# Reshaping a helical minibinder against a Microcystis Coq4 family protein

The surface covered by this binder was a largely hydrophobic stretch of helices and loops, interrupted by a few polar side chains. It belonged to a Coq4 family protein from an unclassified Microcystis, and the sequence used may represent only one domain.

Target sequence: MLFTTNLIGVTKGIISLLQNPGNTLSVYDIEDGLKESCLQRLSLQYVKSDQATAQIIAQRYLAASPCLETLLKLPEDSLGYHYATHLISLNFDPNFYRSIQVNSDTDYRLLRLRQTHDIWHIVTGFGVDVTGELQLKAFELSQTRRPLAIVLLLGGLFGALFSS

Starting binder, 65 residues: MSLSELFKKAEERAKKIAEAASSILGGKGMSKKSRKKFVRRLKFAFLVMELLEYFVSKVKKALSS

Structure prediction before any mutation:
Amino acid sequence: MLFTTNLIGVTKGIISLLQNPGNTLSVYDIEDGLKESCLQRLSLQYVKSDQATAQIIAQRYLAASPCLETLLKLPEDSLGYHYATHLISLNFDPNFYRSIQVNSDTDYRLLRLRQTHDIWHIVTGFGVDVTGELQLKAFELSQTRRPLAIVLLLGGLFGALFSS
Amino acid sequence: MSLSELFKKAEERAKKIAEAASSILGGKGMSKKSRKKFVRRLKFAFLVMELLEYFVSKVKKALSS
């Protein structure tokens, strides 16, 4: 089966992100346009070369939805407390991603990446501003070799070149 | 800054972050293997960002002529 990139969706997402870098919906548009690309398949093969990762993907493991109130009761230096305060400061719904339908390994990996994204901000210390998100995408590129990371890094490069 | 100094700085930053991450994860921290991988990926991220900044600076200088 031949998979093609949705160039219209990718182009719209890139334009929207250049106009409003904080718009996460633009990132989702770019991701959807790349979903069936050859590079996405190679990225999936790369992460599955690690046996533990392949096993998690095969199992479709999905952690229970977090209860932020319960997490706030943990010690202030814990991951759980940091995660809860982070999501609250962003007014972010931890259950937002539960509606993503998982029909393939690629869908599952996307769901897991979206669910763990904010944990990676906490663990790396990279901020949520444009620079911090680019740092995290560079980190993610080494972790997954995903085409979205390349597109966003190039988008950041062009944004910096044309800013005065 | 020389390339050698850049790599050394990136490694120092990555190791400090890995230490802080181990603290957040609790008493067991990361395994030795996982910590090495985490540090390597952080070093990559810092080096990519430095290369992007360098490239932007060079292109802007060229275009301002």

All structures and binding effects here were computed rather than measured, and they may be mistaken.

The binder's first helix touched target Leu79, Val123 and Thr124. Its second helix supplied most of the interface, running from target Trp120 past Ala138 and Phe139 to Leu161. Every replacement below was in the binder, and each variant was built on, and compared with, the best design so far.

## Along the second helix

The first variant was Phe38→Met/Val59→Ile. Binder Phe38 had rested against target Trp120, Val123, Thr124 and Phe139, and Val59 against target Leu161. Applied to the starting design, the pair yielded a looser predicted binder and was dropped. Ile59 still reached Leu161, but Met38 kept only Val123, suggesting that a flexible chain covered this patch less well than a ring.

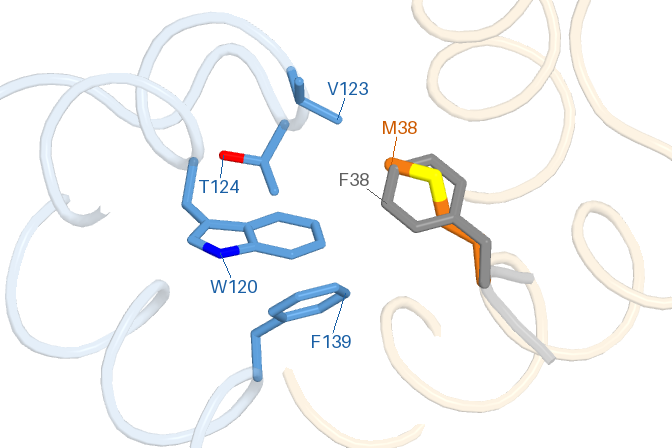
Phe38→Met, with the old side chain gray, the new one orange, and target Trp120, Val123, Thr124 and Phe139 blue. These views use one predicted model apiece and draw its polar contacts as dashes; the text counts only contacts that most of the models share.

In Lys15→Glu/Arg41→His, the lysine had no steady partner, while the arginine had lain against target Phe139, Ser142 and Gln143. The computed verdict was an improved binder, and both replacements were carried forward. His41 kept those neighbors and added a hydrogen bond to Ser142. That bond plausibly helped, although Glu15, still without a partner, could have contributed through its charge.

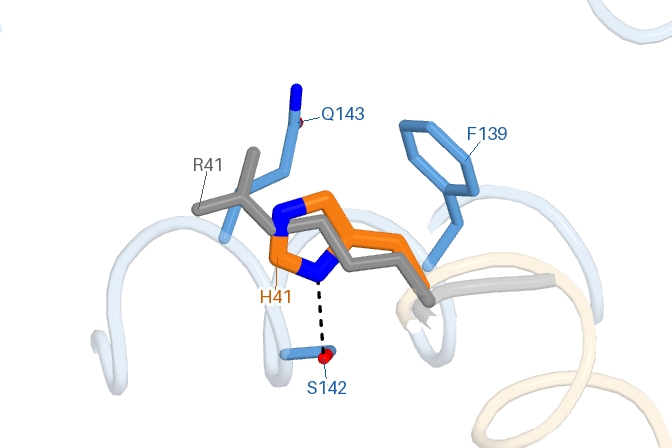
Arg41→His beside target Phe139, Ser142 and Gln143.

Val48→Leu/Leu51→Ile changed a valine touching target Ala138 and a leucine with no lasting contact. This variant was predicted to bind about as tightly as the best design so far and was not kept. Leu48 still met Ala138, as binder Met49 now did, and Ile51 remained unengaged. These conservative exchanges apparently mattered little.

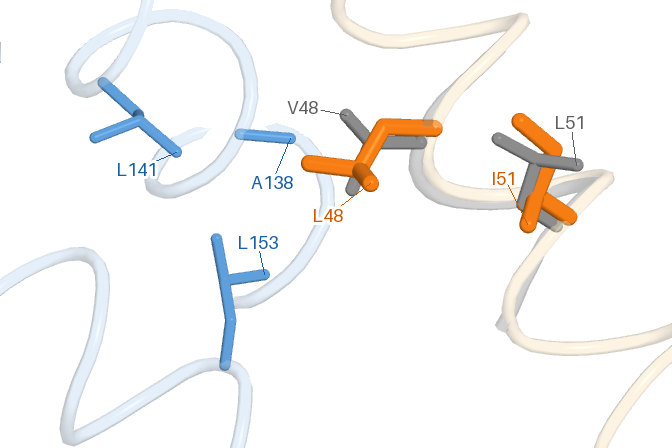
Val48→Leu/Leu51→Ile with target Ala138, Leu141 and Leu153.

## Where both helices meet the target

Next came Ile24→Phe/Lys37→Arg/Phe38→Ala/Phe44→Leu. Ile24 had touched target Leu79 and shared a backbone hydrogen bond with it, and Lys37 had formed a salt bridge with target Asp50. Phe38 had covered the target's Trp120 patch, and Phe44 its Ala138, Leu141 and Ser142. The set yielded a far looser predicted binder, which could not be placed reliably. Removing both rings probably cost substantial hydrophobic contact.

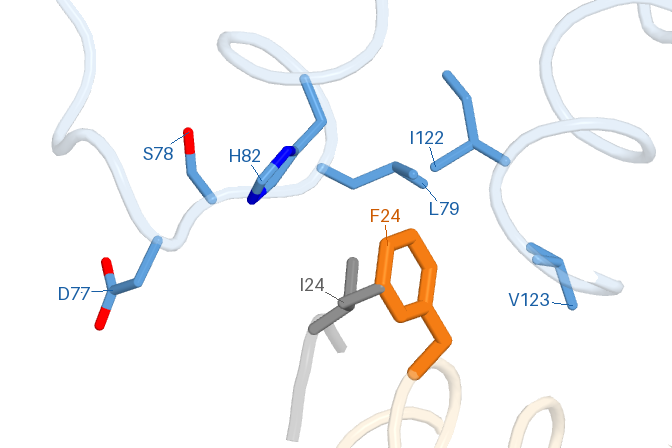
Ile24→Phe near target Leu79, His82, Ile122 and Val123.

Ile17→Met/Leu25→Thr/Lys37→Asp/Phe38→Ala altered the same lysine and Phe38, along with Ile17, which had touched target Thr124, and Leu25, which had grazed target Leu79. The predicted verdict was a severely impaired binder, with no dependable binding position. Alanine could hardly fill the ring's space, and Asp37 may have repelled target Asp50.

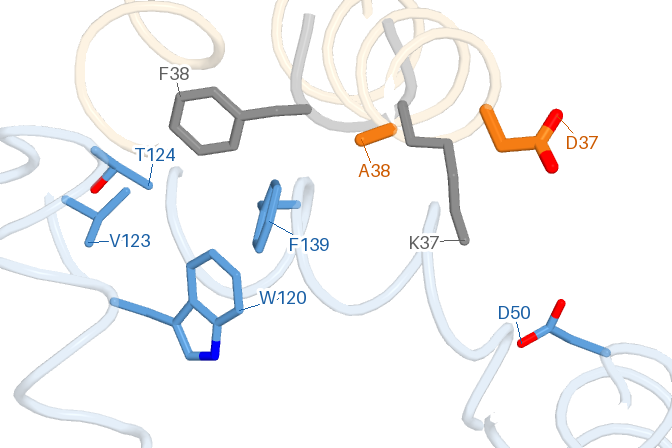
Phe38→Ala/Lys37→Asp with target Asp50, Trp120, Val123 and Phe139.

Ile24→Thr/His41→Tyr/Phe44→Tyr/Lys60→Ser changed the contact with target Leu79, two neighbors of target Ser142, and a lysine that had touched target Leu161 and hydrogen-bonded to the target backbone at Ala160 and Ser163. The variant was expected to bind far less tightly than the best design so far. Its placement was uncertain, but the tyrosines may have crowded Ser142, and serine lacked lysine's reach.

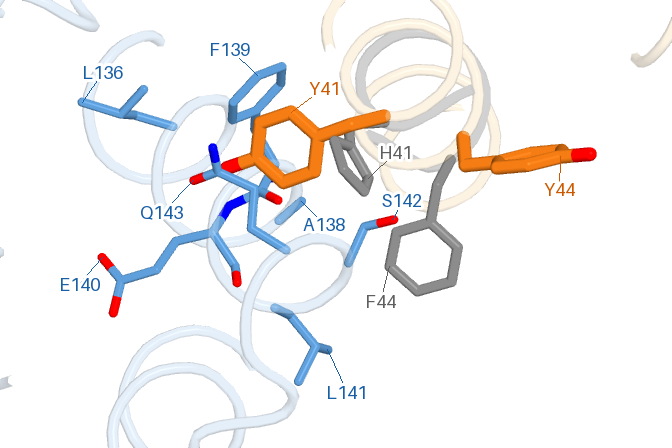
His41→Tyr/Phe44→Tyr laid onto the earlier pose, near target Ala138, Phe139, Leu141 and Ser142.

In Ile24→Val/Phe38→Tyr/Leu52→His/Lys60→Thr, the old residues had met the target at Leu79, the Trp120 patch, Leu157 and the region around Ala160, respectively. Together the replacements yielded a much looser modelled binder with no settled pose. Putting polar groups against hydrophobic surfaces was one possible cause.

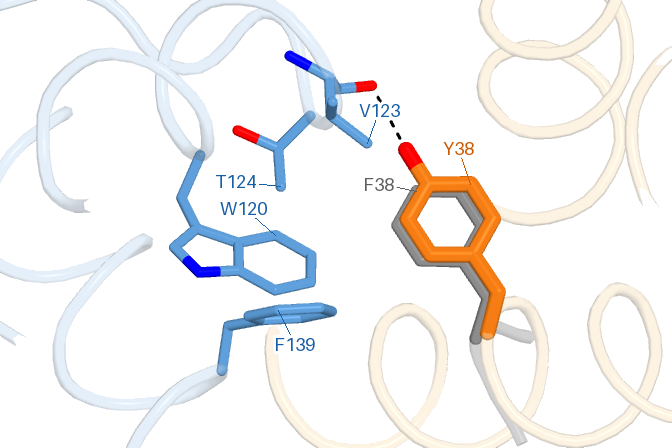
Phe38→Tyr with target Trp120, Val123, Thr124 and Phe139.

## Around the target's central helix

Ala45→Asn/Phe55→Pro replaced an alanine nestled among target Phe126, Ala138 and Phe139, and a ring lying on target Leu157. The computed verdict was a greatly impaired binder, and no trustworthy complex emerged. Asparagine may have been too large and polar for the site, while proline, lacking a backbone amide hydrogen, could have disrupted the helix.

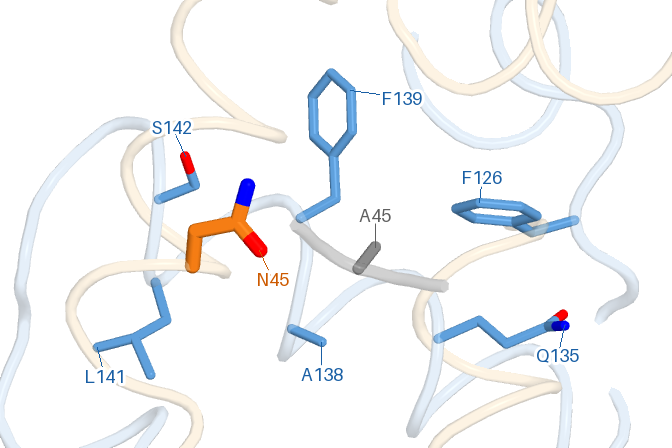
Ala45→Asn laid onto the earlier pose, among target Phe126, Gln135, Ala138 and Phe139.

Ile17→His/Phe38→Tyr changed two residues that had both touched target Thr124. This variant was predicted to bind less tightly than the best design so far. His17 moved to target Gly125 and Phe126, while Tyr38 hydrogen-bonded to the backbone of target Val123 but lost Trp120. Binder Ile24 and Val48 gained target His82 and Leu153, respectively. The additions perhaps failed to repay the cost of burying polar groups.

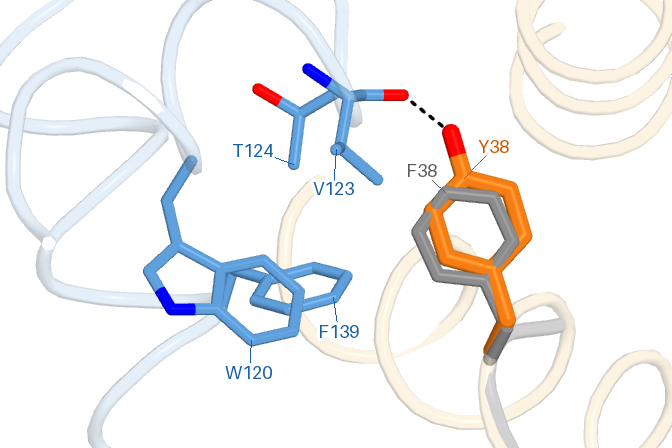
Phe38→Tyr beside target Trp120, Val123, Thr124 and Phe139.

In His41→Arg/Met49→Asn, the histidine had bonded to target Ser142 and the methionine had lain along target Leu134 and Gln135. The pair yielded a far looser predicted binder whose position was unresolved. Because the starting design had accommodated Arg41, the short, polar Asn49 was the stronger suspect, though it was never tested alone.

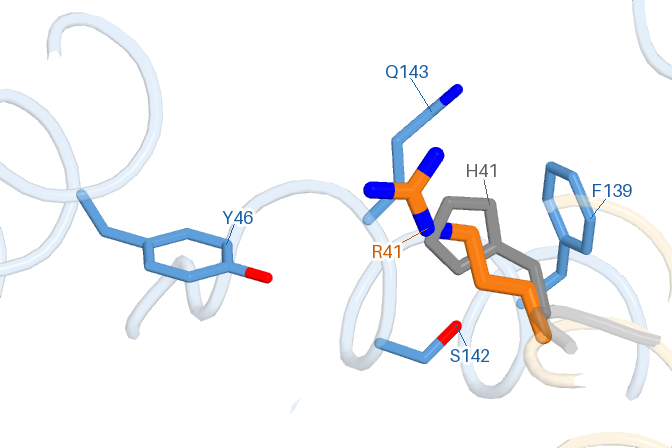
His41→Arg with target Tyr46, Phe139, Ser142 and Gln143.

Phe38→Glu/Val48→Ala/Phe55→Val/Val56→Glu altered contacts with the target's Trp120 patch, Ala138 and Leu157, and, through Val56, with its Ala160 and Leu161. The modelled verdict was a badly impaired binder without a reliable pose. Charges facing hydrophobic patches and smaller side chains between them were both plausible causes.

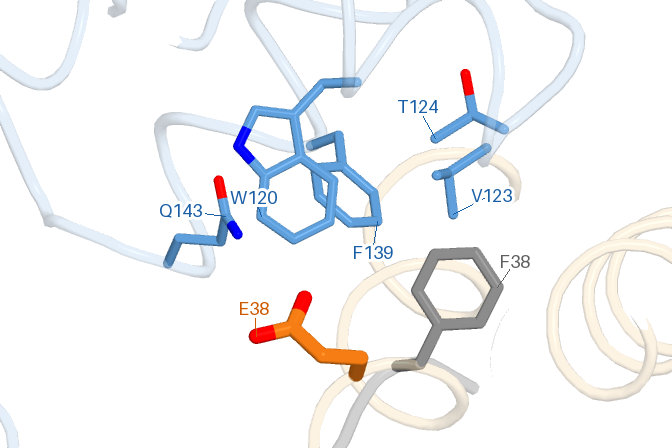
Phe38→Glu laid onto the earlier pose, near target Trp120, Val123, Thr124 and Phe139.

Ala21→Phe/Ser23→Tyr/His41→Tyr/Val56→Met enlarged four residues. Ala21 and Ser23 had only brushed target Val123 and Asp77, while His41 had engaged target Ser142, and Val56 target Ala160 and Leu161. The variant was expected to bind much less tightly than the best design so far. No clear arrangement emerged, possibly because the added bulk held the surfaces apart.

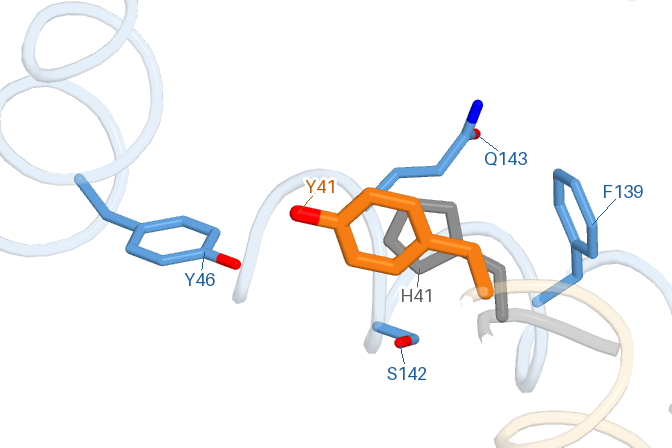
His41→Tyr laid onto the earlier pose, with target Tyr46, Phe139, Ser142 and Gln143.

Phe44→Tyr/Met49→Leu changed the ring over target Ala138, Leu141 and Ser142 and the chain along target Leu134 and Gln135. It yielded a far looser predicted binder. Leu49 kept its partners and added Ala138, but Tyr44 merely skimmed Ser142. The first helix gained contacts, while binder Leu42, Val48 and Phe55 lost target Thr124, Ala138 and Leu157, respectively. The extra hydroxyl or the branched leucine may have shifted the second helix.

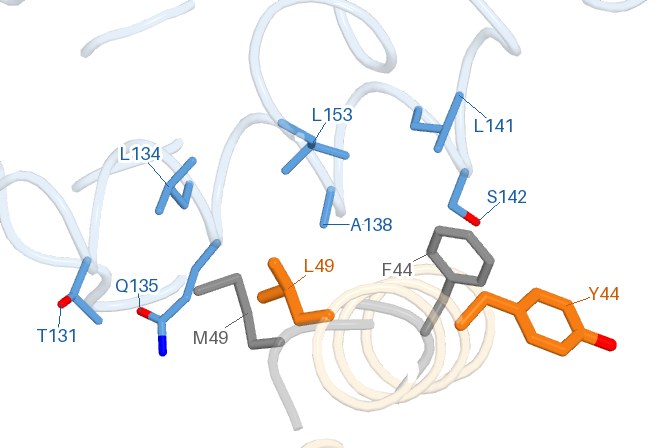
Phe44→Tyr/Met49→Leu with target Leu134, Gln135, Ala138, Leu141 and Ser142.

Arg40→Phe/Phe44→Glu replaced that same ring and an arginine with no steady partner. The computed verdict was an impaired binder. Phe40 grazed target Ser142, while Glu44 hydrogen-bonded to it and formed a salt bridge with target Arg145. However, position 44 lost target Ala138 and Leu141, and binder Lys60 lost its bonds to the target backbone. The new polar contacts apparently did not make up the difference.

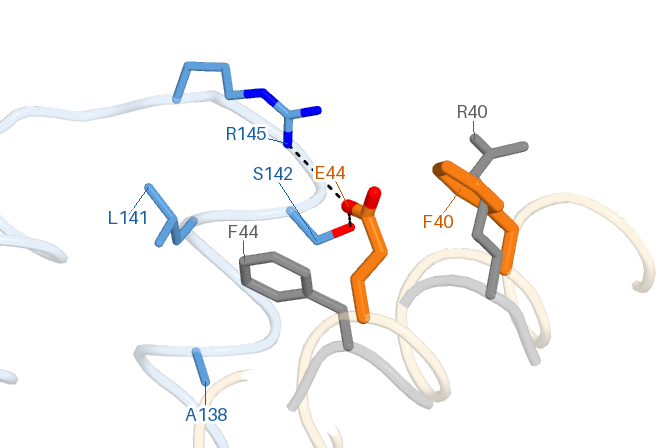
Arg40→Phe/Phe44→Glu with target Ala138, Leu141, Ser142 and Arg145.

## The target's Leu79 edge and the hydrophobic core

Ile24→Leu/Leu52→Met was built on the design that still carried only Glu15 and His41 as changes. The old residues had touched target Leu79 and Leu157, respectively. The variant was predicted to bind more tightly than the best design so far, and both replacements were kept. Leu24 reached target Ser78 and His82 as well as Leu79, and Met52 spanned target Leu153 and Leu157. Either could have helped by extending contact while remaining hydrophobic.

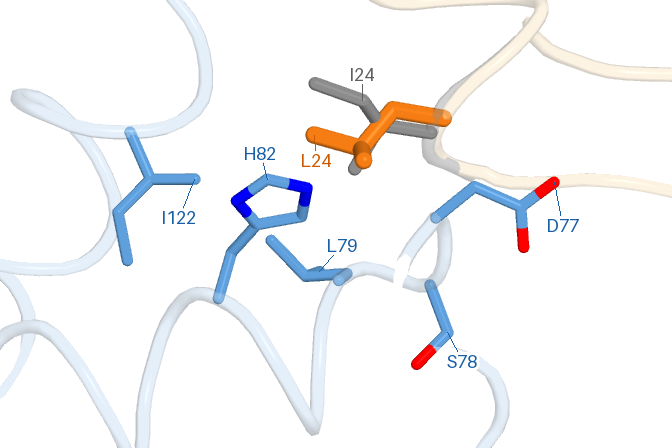
Ile24→Leu beside target Ser78, Leu79 and His82.

In Ala20→Arg/Ser34→Ile/Phe46→Leu/Val48→Ile, the first two residues had no regular partners, Phe46 had touched target Phe126, and Val48 target Ala138 and Leu153. The set yielded a tighter predicted binder and was carried forward. Arg20 hydrogen-bonded to the backbone of target Ile122, Ile34 remained unengaged, Leu46 kept Phe126, and Ile48 kept only Ala138. Binder Ala21 settled against target Val123, while Leu24 lost target Ser78. The new hydrogen bond was a plausible contributor, but no variant isolated it.

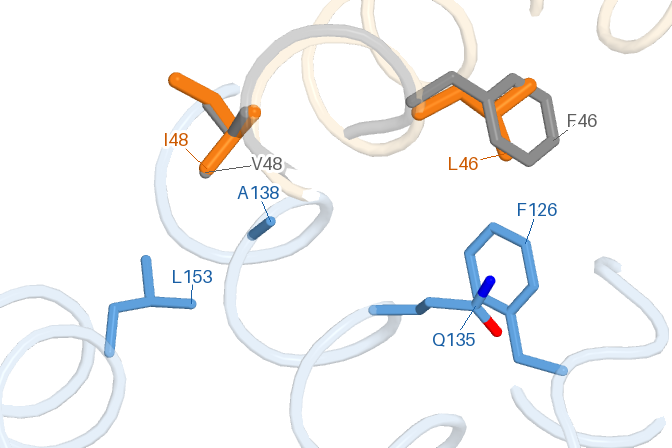
Phe46→Leu/Val48→Ile with target Phe126, Gln135, Ala138 and Leu153.

Leu24→Val/Phe44→Leu/Met49→Glu/Phe55→Leu changed residues that had met the target around Leu79, Leu141, Leu134 and Leu157, respectively. The predicted verdict was an impaired binder. Val24 retained only its backbone bond to Leu79, and Leu44 touched only target Ser142. Glu49 hydrogen-bonded to target Gln135 but lost Leu134, while Leu55 kept Leu157. Reduced hydrophobic coverage seemed the likely explanation.

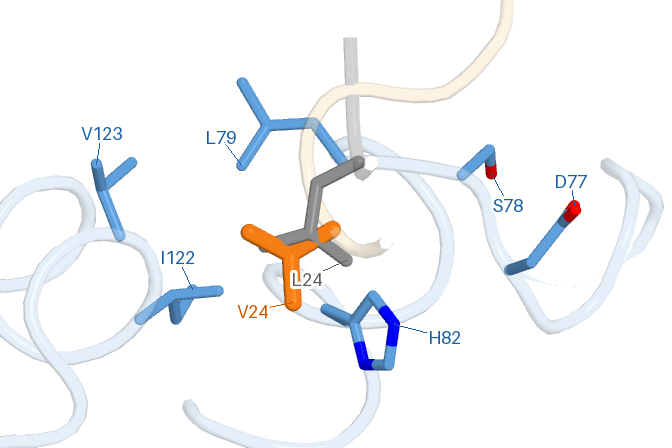
Leu24→Val near target Ser78, Leu79, His82 and Ile122.

In Arg20→Ser/Leu24→Gly, the arginine had bonded to target Ile122 and the leucine had rested on target Leu79 and His82. The variant was computed to bind less tightly than the best design so far. Ser20 found no steady partner, and Gly24 only brushed target Asp77 and His82. Both probably lacked the necessary reach, and glycine may also have loosened the helix.

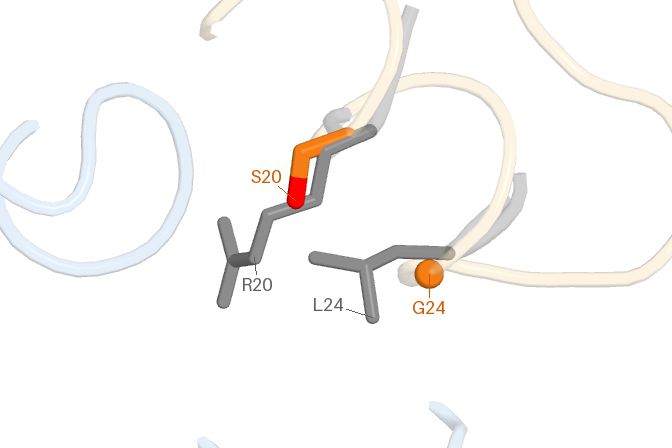
Arg20→Ser/Leu24→Gly, with the old binder laid onto the new pose.

## The interface as a whole

The best design overall carried Lys15→Glu/Ala20→Arg/Ile24→Leu/Ser34→Ile/Arg41→His/Phe46→Leu/Val48→Ile/Leu52→Met. It was predicted to bind far better than the starting design, with a confidently modelled interface.

Final binder: MSLSELFKKAEERAEKIAERASSLLGGKGMSKKIRKKFVRHLKFALLIMELMEYFVSKVKKALSS

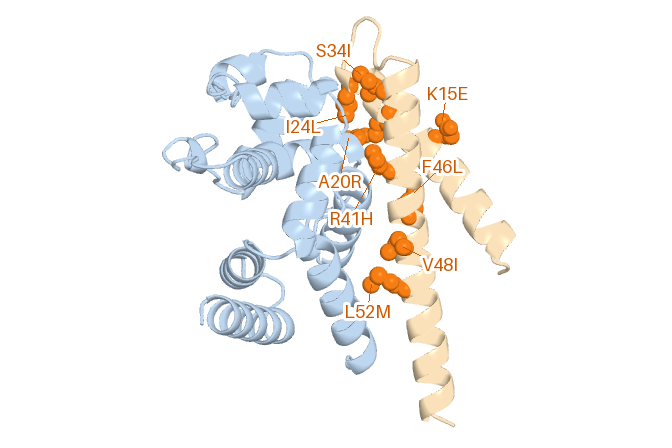
The final complex, with the target pale blue, the binder pale orange, and side chains that differ from the start as orange spheres.

The predictions favored a hydrophobic face on the binder's second helix: phenylalanines at 38 and 44, a small alanine at 45, and flexible methionines at 49 and 52, supported by nonpolar residues at 42, 46, 48, 55, 56 and 59. On the first helix they favored leucine at 24, against target Leu79 and His82. Around this core, they favored hydrogen bonds from binder Arg20 to the target's Ile122 backbone, His41 to target Ser142, and Lys60 to target Ala160 and Ser163.

Because replacements always came in groups, these individual preferences remained inferences. Still, every variant that replaced binder Phe38, Phe44 or Met49 had weaker predicted binding. The predictions also argued against tyrosine at 41, proline within the helix, and trading hydrophobic contacts for polar or charged ones, even when a new hydrogen bond appeared.